Scientist: A methionine between two leucines marks this site on a universal stress protein from Chitinophagaceae. The binder is a 63-residue helical miniprotein.

The target is: MTNILVPTDFTAYSLMMAEQAMKNGNYEKCNIVLFHAFQPPVSPLDMLGAGHRDPSCELMSEPFRQACKQLKDSHGSRINKIIVRCMTGSTRSVFRNFVEANDIDLIYCPEDYYFKPVHDRSVDPQFLFKKCGVPVLKSGVRKTEPVYEQPFMPSFPMAAQ

The starting binder is: GVEGLLKKIKEDFEKNPEPTKEGLELLKELKKIAKENPEYIQKFYIAQSAIDEKKEEIKKAKQ

A model of the two together, with the target as the first chain:
Amino acid sequence: MTNILVPTDFTAYSLMMAEQAMKNGNYEKCNIVLFHAFQPPVSPLDMLGAGHRDPSCELMSEPFRQACKQLKDSHGSRINKIIVRCMTGSTRSVFRNFVEANDIDLIYCPEDYYFKPVHDRSVDPQFLFKKCGVPVLKSGVRKTEPVYEQPFMPSFPMAAQ
Amino acid sequence: GVEGLLKKIKEDFEKNPEPTKEGLELLKELKKIAKENPEYIQKFYIAQSAIDEKKEEIKKAKQ
């Protein structure tokens, strides 16, 4: 089982990247780990003793959750699961621990990756991927002509199931 | 318990100019707990980040 990390902005853009990651290799079956990093708040040590809310709860919408399920279901022979994992930390040392804890085998981050800060503490993950101990696959499928490919867009009421 | 561990980590990092050997061992213990108990993984990431930033601050202060 191959665990592929894909950066997520909690939109169809990241689900399109997850689909590309799955299709870009000869994986019998894979798990997709959708990754988002947050800068810790100004006083991170105070968070150790307090019940602070993880901002990932605010970003994980029901339409996005349903879109993840639809992507997994449409590729059930090749995708075992799609999970969202967030990291409240902004250093490469923390990211190496994340890679280990989640058994990440490779990272898919295409050369034309566009970071969209969907939260005021969102971190551009690209510097975290440097020297992280696993390969970073940067080659996406780049078509010289547009192929049908539509972004996987959650819509109302598609999120209903 | 885990809350006591978190308190000790916080006190060690606030009291000392550099992370102590004891503080780093407490952080390793938190990592083990977080591996078995996912609700603590974010606390571990936060604690590790705080140590990394403190080490960087100390390095700059010695330049």

How do they meet?

Colleague: Binder helix 1 covers the target's Leu45 and Leu48. Helix 3 lies against the target's Met47, its Cys86 to Thr88 strand and its helix bearing Val94 and Asn97. Structures and binding outcomes alike come from computed complexes, not from measurement. Each step is compared with the parent sequence, the best design so far, and only improvements carry forward.

Scientist: What would you anticipate from Gln42Arg in the binder?

Colleague: A predicted decline. Gln42, on helix 3, hydrogen bonds to the target's strand backbone at Cys86 and Thr88, and to the Thr88 side chain. The arginine variant cannot be placed reliably. An amide, which both donates and accepts hydrogen bonds, probably suits that strand better.

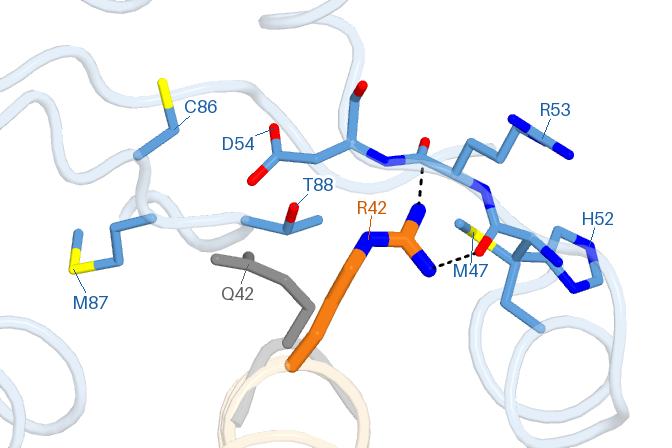
Gln42Arg near the target's Cys86 and Thr88, with the old side chain gray, the new one orange and target residues blue. Dashes in these pictures mark polar contacts in a single prediction; the text follows the consensus of the predictions, so the two can differ.

Scientist: Does Glu3Leu/Gln48Phe bind better or worse than the parent sequence?

Colleague: Worse, by prediction. Glu3, on helix 1, has no lasting target contact, while Gln48, on helix 3, rests against the target's Val94. Phenylalanine may be too bulky there, but the variant's placement is uncertain and neither substitution is isolated.

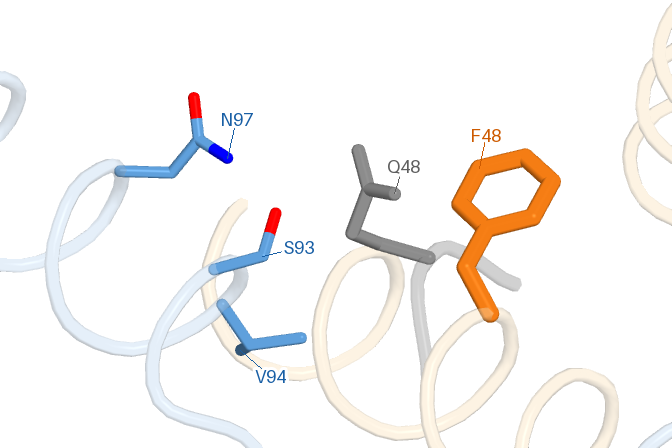
Gln48Phe, overlaid on the earlier design's pose, near the target's Ser93, Val94 and Asn97.

Scientist: Say what Leu6Ile/Phe44Tyr does to the interaction.

Colleague: It is expected to loosen it. Leu6, on helix 1, meets the target's Leu48, and Phe44, on helix 3, meets its Asn97. Altered branching or an added hydroxyl could disturb these fits, but no dependable complex emerges to show which.

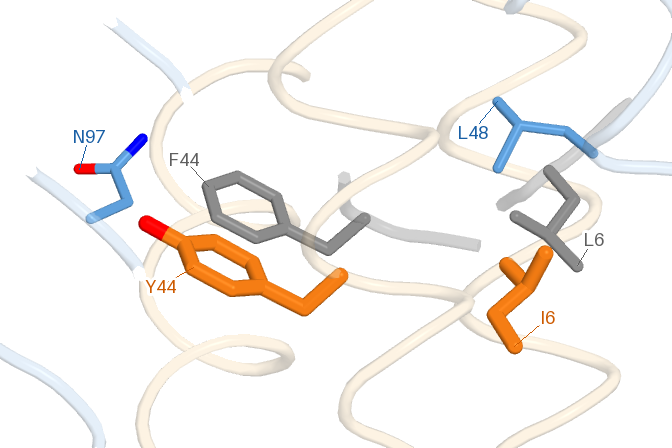
Leu6Ile/Phe44Tyr with the target's Leu48 and Asn97.

Scientist: Is Glu3Tyr/Phe13Tyr a stronger binder?

Colleague: Yes, it is predicted to be stronger, and it becomes the parent sequence. Phe13, on helix 1, touches the target's Leu45, yet neither new tyrosine holds a steady target contact. The contacts don't explain this gain, and neither substitution can take the credit alone.

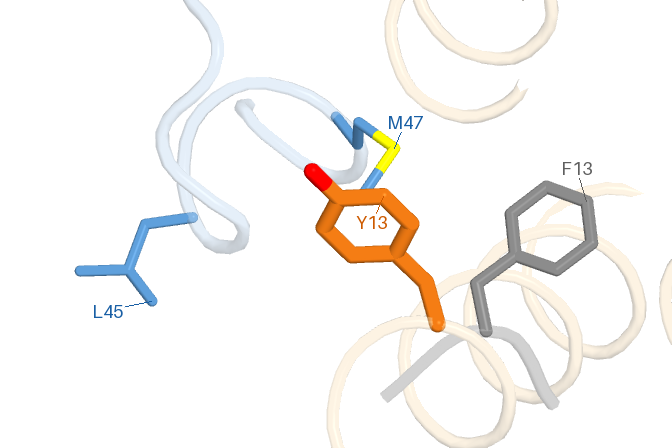
Phe13Tyr with the target's Leu45 and Met47.

Scientist: Does Ile41Tyr improve on that parent sequence?

Colleague: Yes, computed binding improves, and the substitution is kept. Ile41, on helix 3, has no regular partner, whereas tyrosine reaches the target's Ala101. The longer aromatic side chain plausibly covers a small nonpolar surface that isoleucine misses.

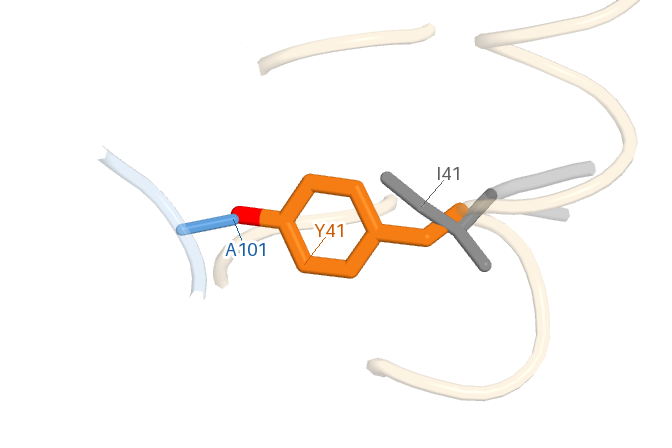
Ile41Tyr with the target's Ala101.

Scientist: If Gln48Arg were built, would it beat the parent sequence?

Colleague: Probably not; it is predicted to fall far short. Binder Gln48 now hydrogen bonds to the target's Asn97 besides touching its Val94, and arginine leaves the binding mode unresolved. Together with the phenylalanine variant, this suggests limited room for large side chains.

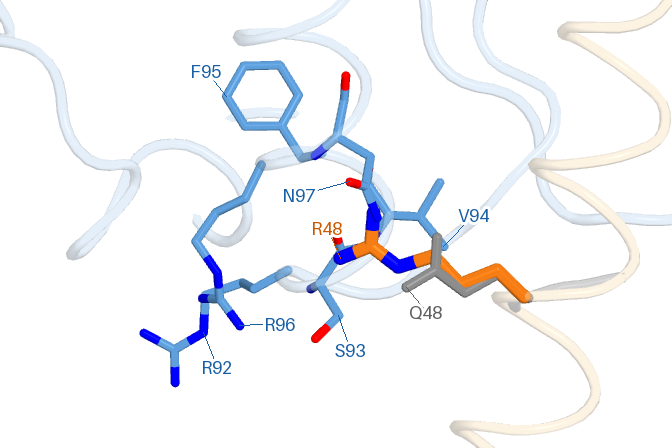
Gln48Arg, overlaid on the earlier design's pose, near the target's Val94, Arg96 and Asn97.

Scientist: What outcome would you expect from Glu14Leu/Lys43Leu?

Colleague: A large decline in predicted binding. Glu14, on helix 1, has no stable contact in this parent, but Lys43, on helix 3, hydrogen bonds to the backbone of the target's Met47. A leucine side chain cannot make that bond, which may matter, though the variant has no trustworthy pose and both positions change together.

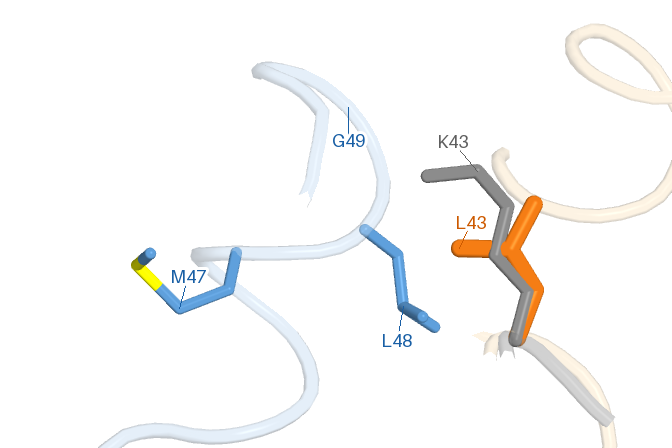
Lys43Leu with the target's Met47, Leu48 and Gly49.

Scientist: I'm considering ordering Tyr41Ile/Lys43Gln. Is it better or worse?

Colleague: Far worse in the predictions. Binder position 41 loses the target's Ala101, and Gln43 leans on the target's Leu48 instead of bonding to its Met47 backbone. Undoing the earlier tyrosine gain probably accounts for some of the drop.

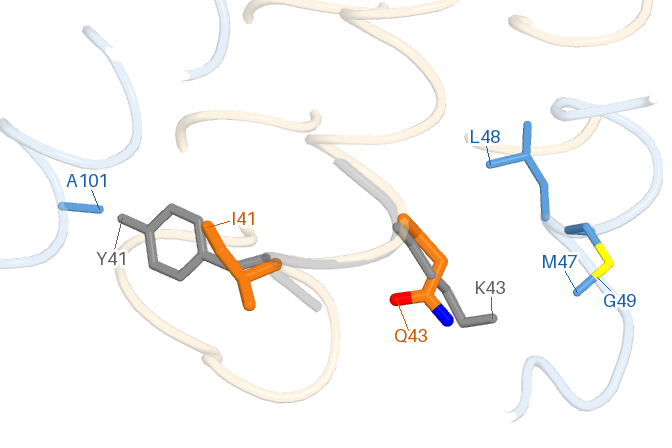
Tyr41Ile/Lys43Gln with the target's Met47, Leu48 and Ala101.

Scientist: What does Lys43Tyr alone do to the interaction?

Colleague: It greatly loosens the modelled interaction. The lysine that bonds to the target's Met47 is gone, and no convincing docking remains. Since the leucine and glutamine variants also fare badly, a flexible, positively charged donor seems best suited to this stretch of backbone.

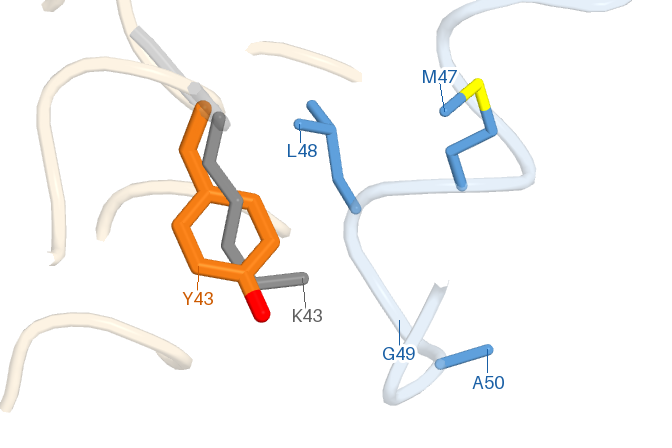
Lys43Tyr with the target's Met47 through Ala50.

Scientist: Does Tyr41Leu/Asp52Leu bind more strongly?

Colleague: No, it is predicted to be much weaker. It replaces both the ring on the target's Ala101 and the helix 3 carboxylate that hydrogen bonds to the target's Thr91. Leucine offers neither feature, but with the variant's position unclear, I can't divide the blame.

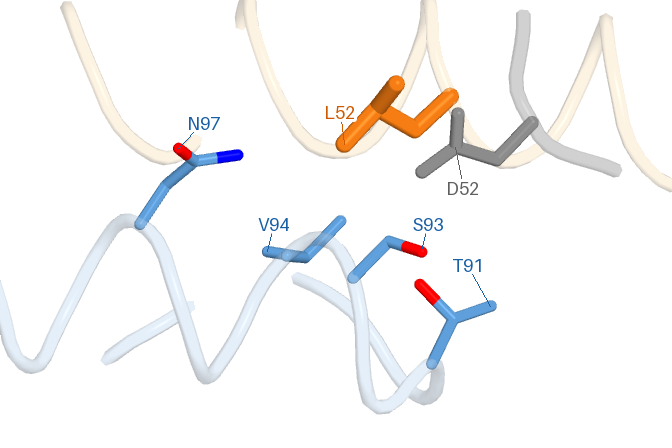
Asp52Leu with the target's Thr91, Ser93 and Val94.

Scientist: Compared with the parent sequence, has binding improved with Tyr41Ala?

Colleague: No, computed binding declines sharply. Alanine loses the contact with the target's Ala101, presumably because a methyl group cannot span the gap. This single substitution supports a role for the tyrosine's reach.

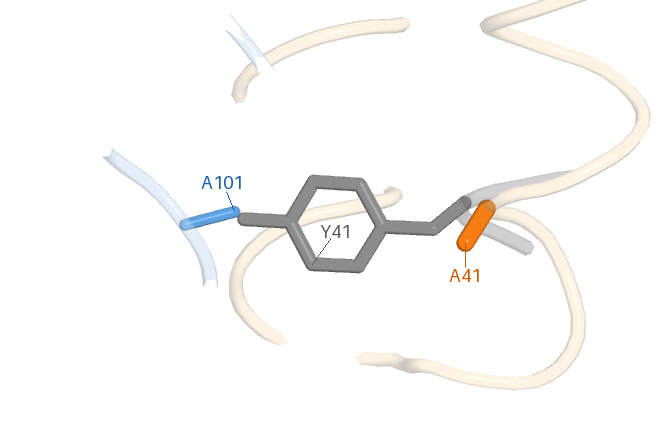
Tyr41Ala with the target's Ala101.

Scientist: Would Ser49His, once built, outdo the parent sequence?

Colleague: Most likely, yes. The predicted gain is large, and it becomes the parent sequence. Ser49, on helix 3, bonds only to the target's Ser90. Histidine keeps the backbone bond there, hydrogen bonds to the target's Gln39 and nestles against its loop residues Pro40, Gly89, Ser90 and Thr91. A polar ring apparently fills space that serine leaves empty. Elsewhere, binder Tyr45 gains contact with the target's Asn97, while binder Gln48 and Glu53 lose their bonds to its Asn97 and Ser90, respectively.

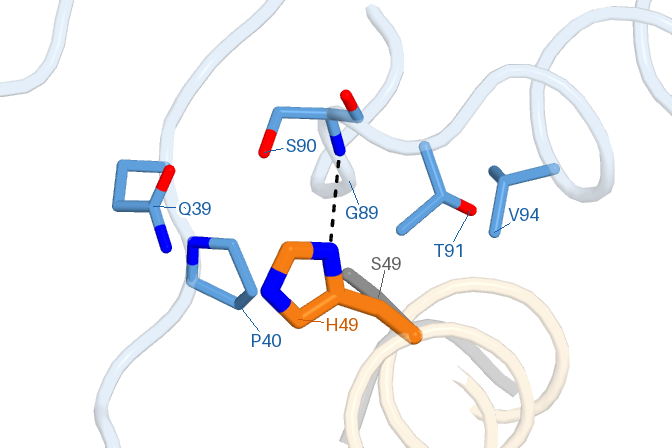
Ser49His with the target's Gln39, Pro40, Gly89, Ser90 and Thr91.

Scientist: What would you anticipate from Ile46Tyr?

Colleague: A steep predicted decline. Ile46, on helix 3, sits against the target's Met47 and Thr88. Tyrosine retains both and adds its Pro44, but binder Tyr45 loses the target's Asn97. The larger ring may shift the helix, so an added contact need not mean a better fit.

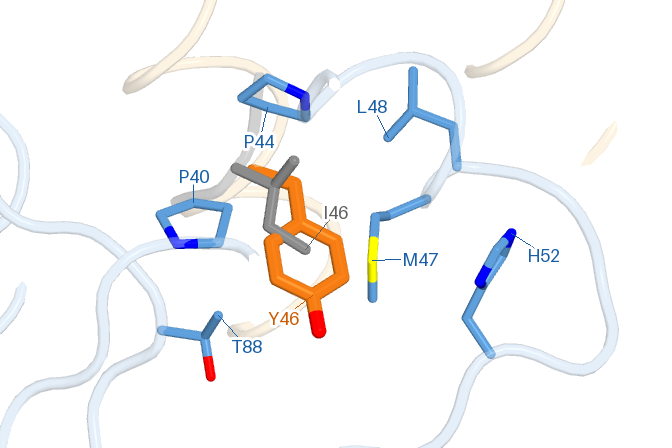
Ile46Tyr with the target's Pro44, Met47 and Thr88.

Scientist: Would Tyr41His bind better or worse?

Colleague: Much worse, as modelled. Histidine only grazes the target's Ala101. Binder Tyr45 loses the target's Asn97, although binder Lys43 gains a bond to its Leu48 backbone. A smaller, more polar ring seems unable to stand in for tyrosine.

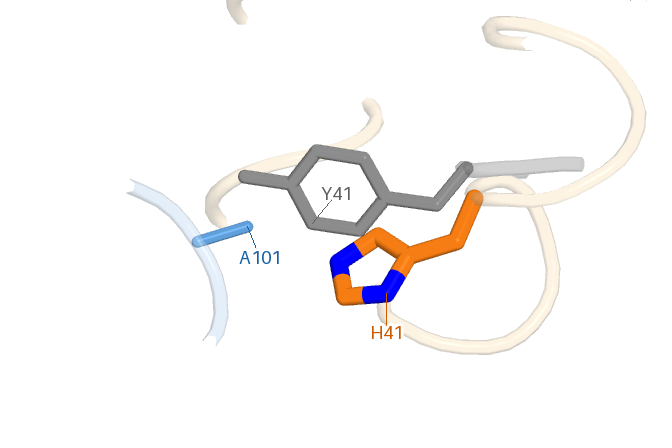
Tyr41His with the target's Ala101.

Scientist: Tell me how Ile46Lys/Ala47Val affects the interaction.

Colleague: The prediction is that it loosens. On helix 3, Lys46 keeps the target's Thr88 but gives up its Met47, which Val47 now touches where alanine had no steady partner. A charge beside that nonpolar patch may be costly, though the valine could also contribute.

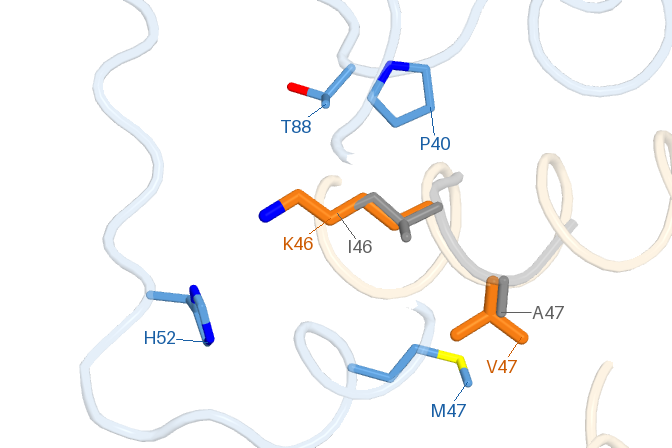
Ile46Lys/Ala47Val with the target's Met47 and Thr88.

Scientist: Is Glu14Lys/Lys35His a stronger binder?

Colleague: No, it is expected to be far weaker. Binder Lys14 merely brushes the target's Asp46, where glutamate had no lasting contact. On helix 2, replacing Lys35 removes a salt bridge to the target's Glu100, and binder Lys10 also loses the target's Leu45. The lost charge pair is a plausible cause, but it isn't isolated.

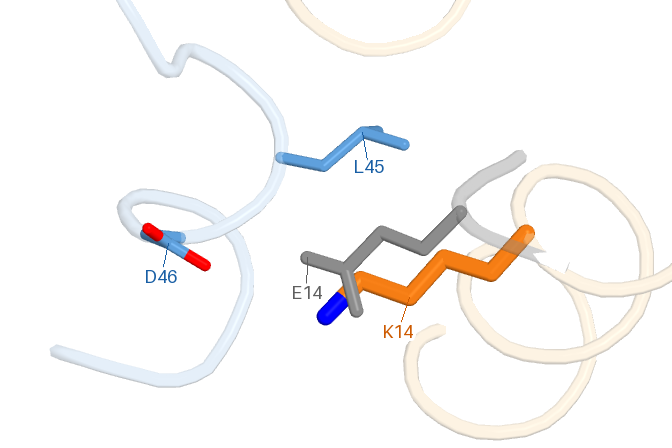
Glu14Lys with the target's Leu45 and Asp46.

Scientist: Which design is best overall?

Colleague: The one carrying Glu3Tyr/Phe13Tyr/Ile41Tyr/Ser49His, predicted to bind far better than the start, with a confidently modelled interface.

Its sequence is: GVYGLLKKIKEDYEKNPEPTKEGLELLKELKKIAKENPEYYQKFYIAQHAIDEKKEEIKKAKQ

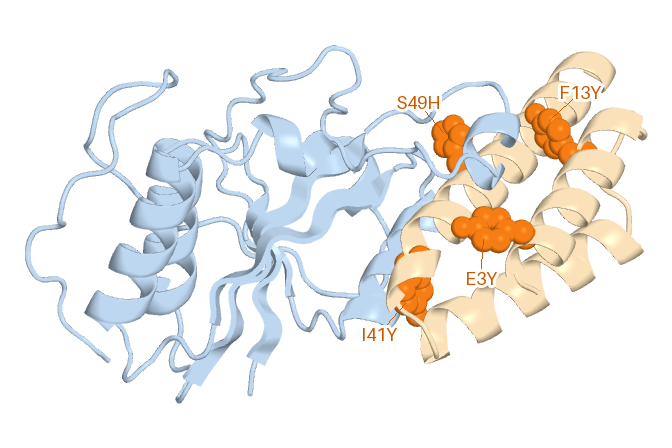
The final complex, with the target pale blue, the binder pale orange and side chains that differ from the start as orange spheres.

Scientist: So what does this target want from a binder?

Colleague: The predictions favor an interface carried by binder helix 3. That means a long aromatic Tyr41 reaching the target's Ala101, the Gln42 amide on its strand, a compact nonpolar Ile46 against its Met47, and a hydrogen-bonding His49 ring between its loops. Binder Phe44, Tyr45 and Gln48 cover the target's helix around Val94 and Asn97, and binder Asp52 bonds to its Thr91. At the edges, binder Leu6 and Lys10 meet the target's leucines, and binder Lys31 and Lys35 pair with its Glu100, though none of these edge residues is changed alone.

The predictions also favor lysine at binder position 43, despite its lack of a steady contact in the final model. They argue against smaller side chains at 41, arginine at 42 or 48, and a bulky ring at 46.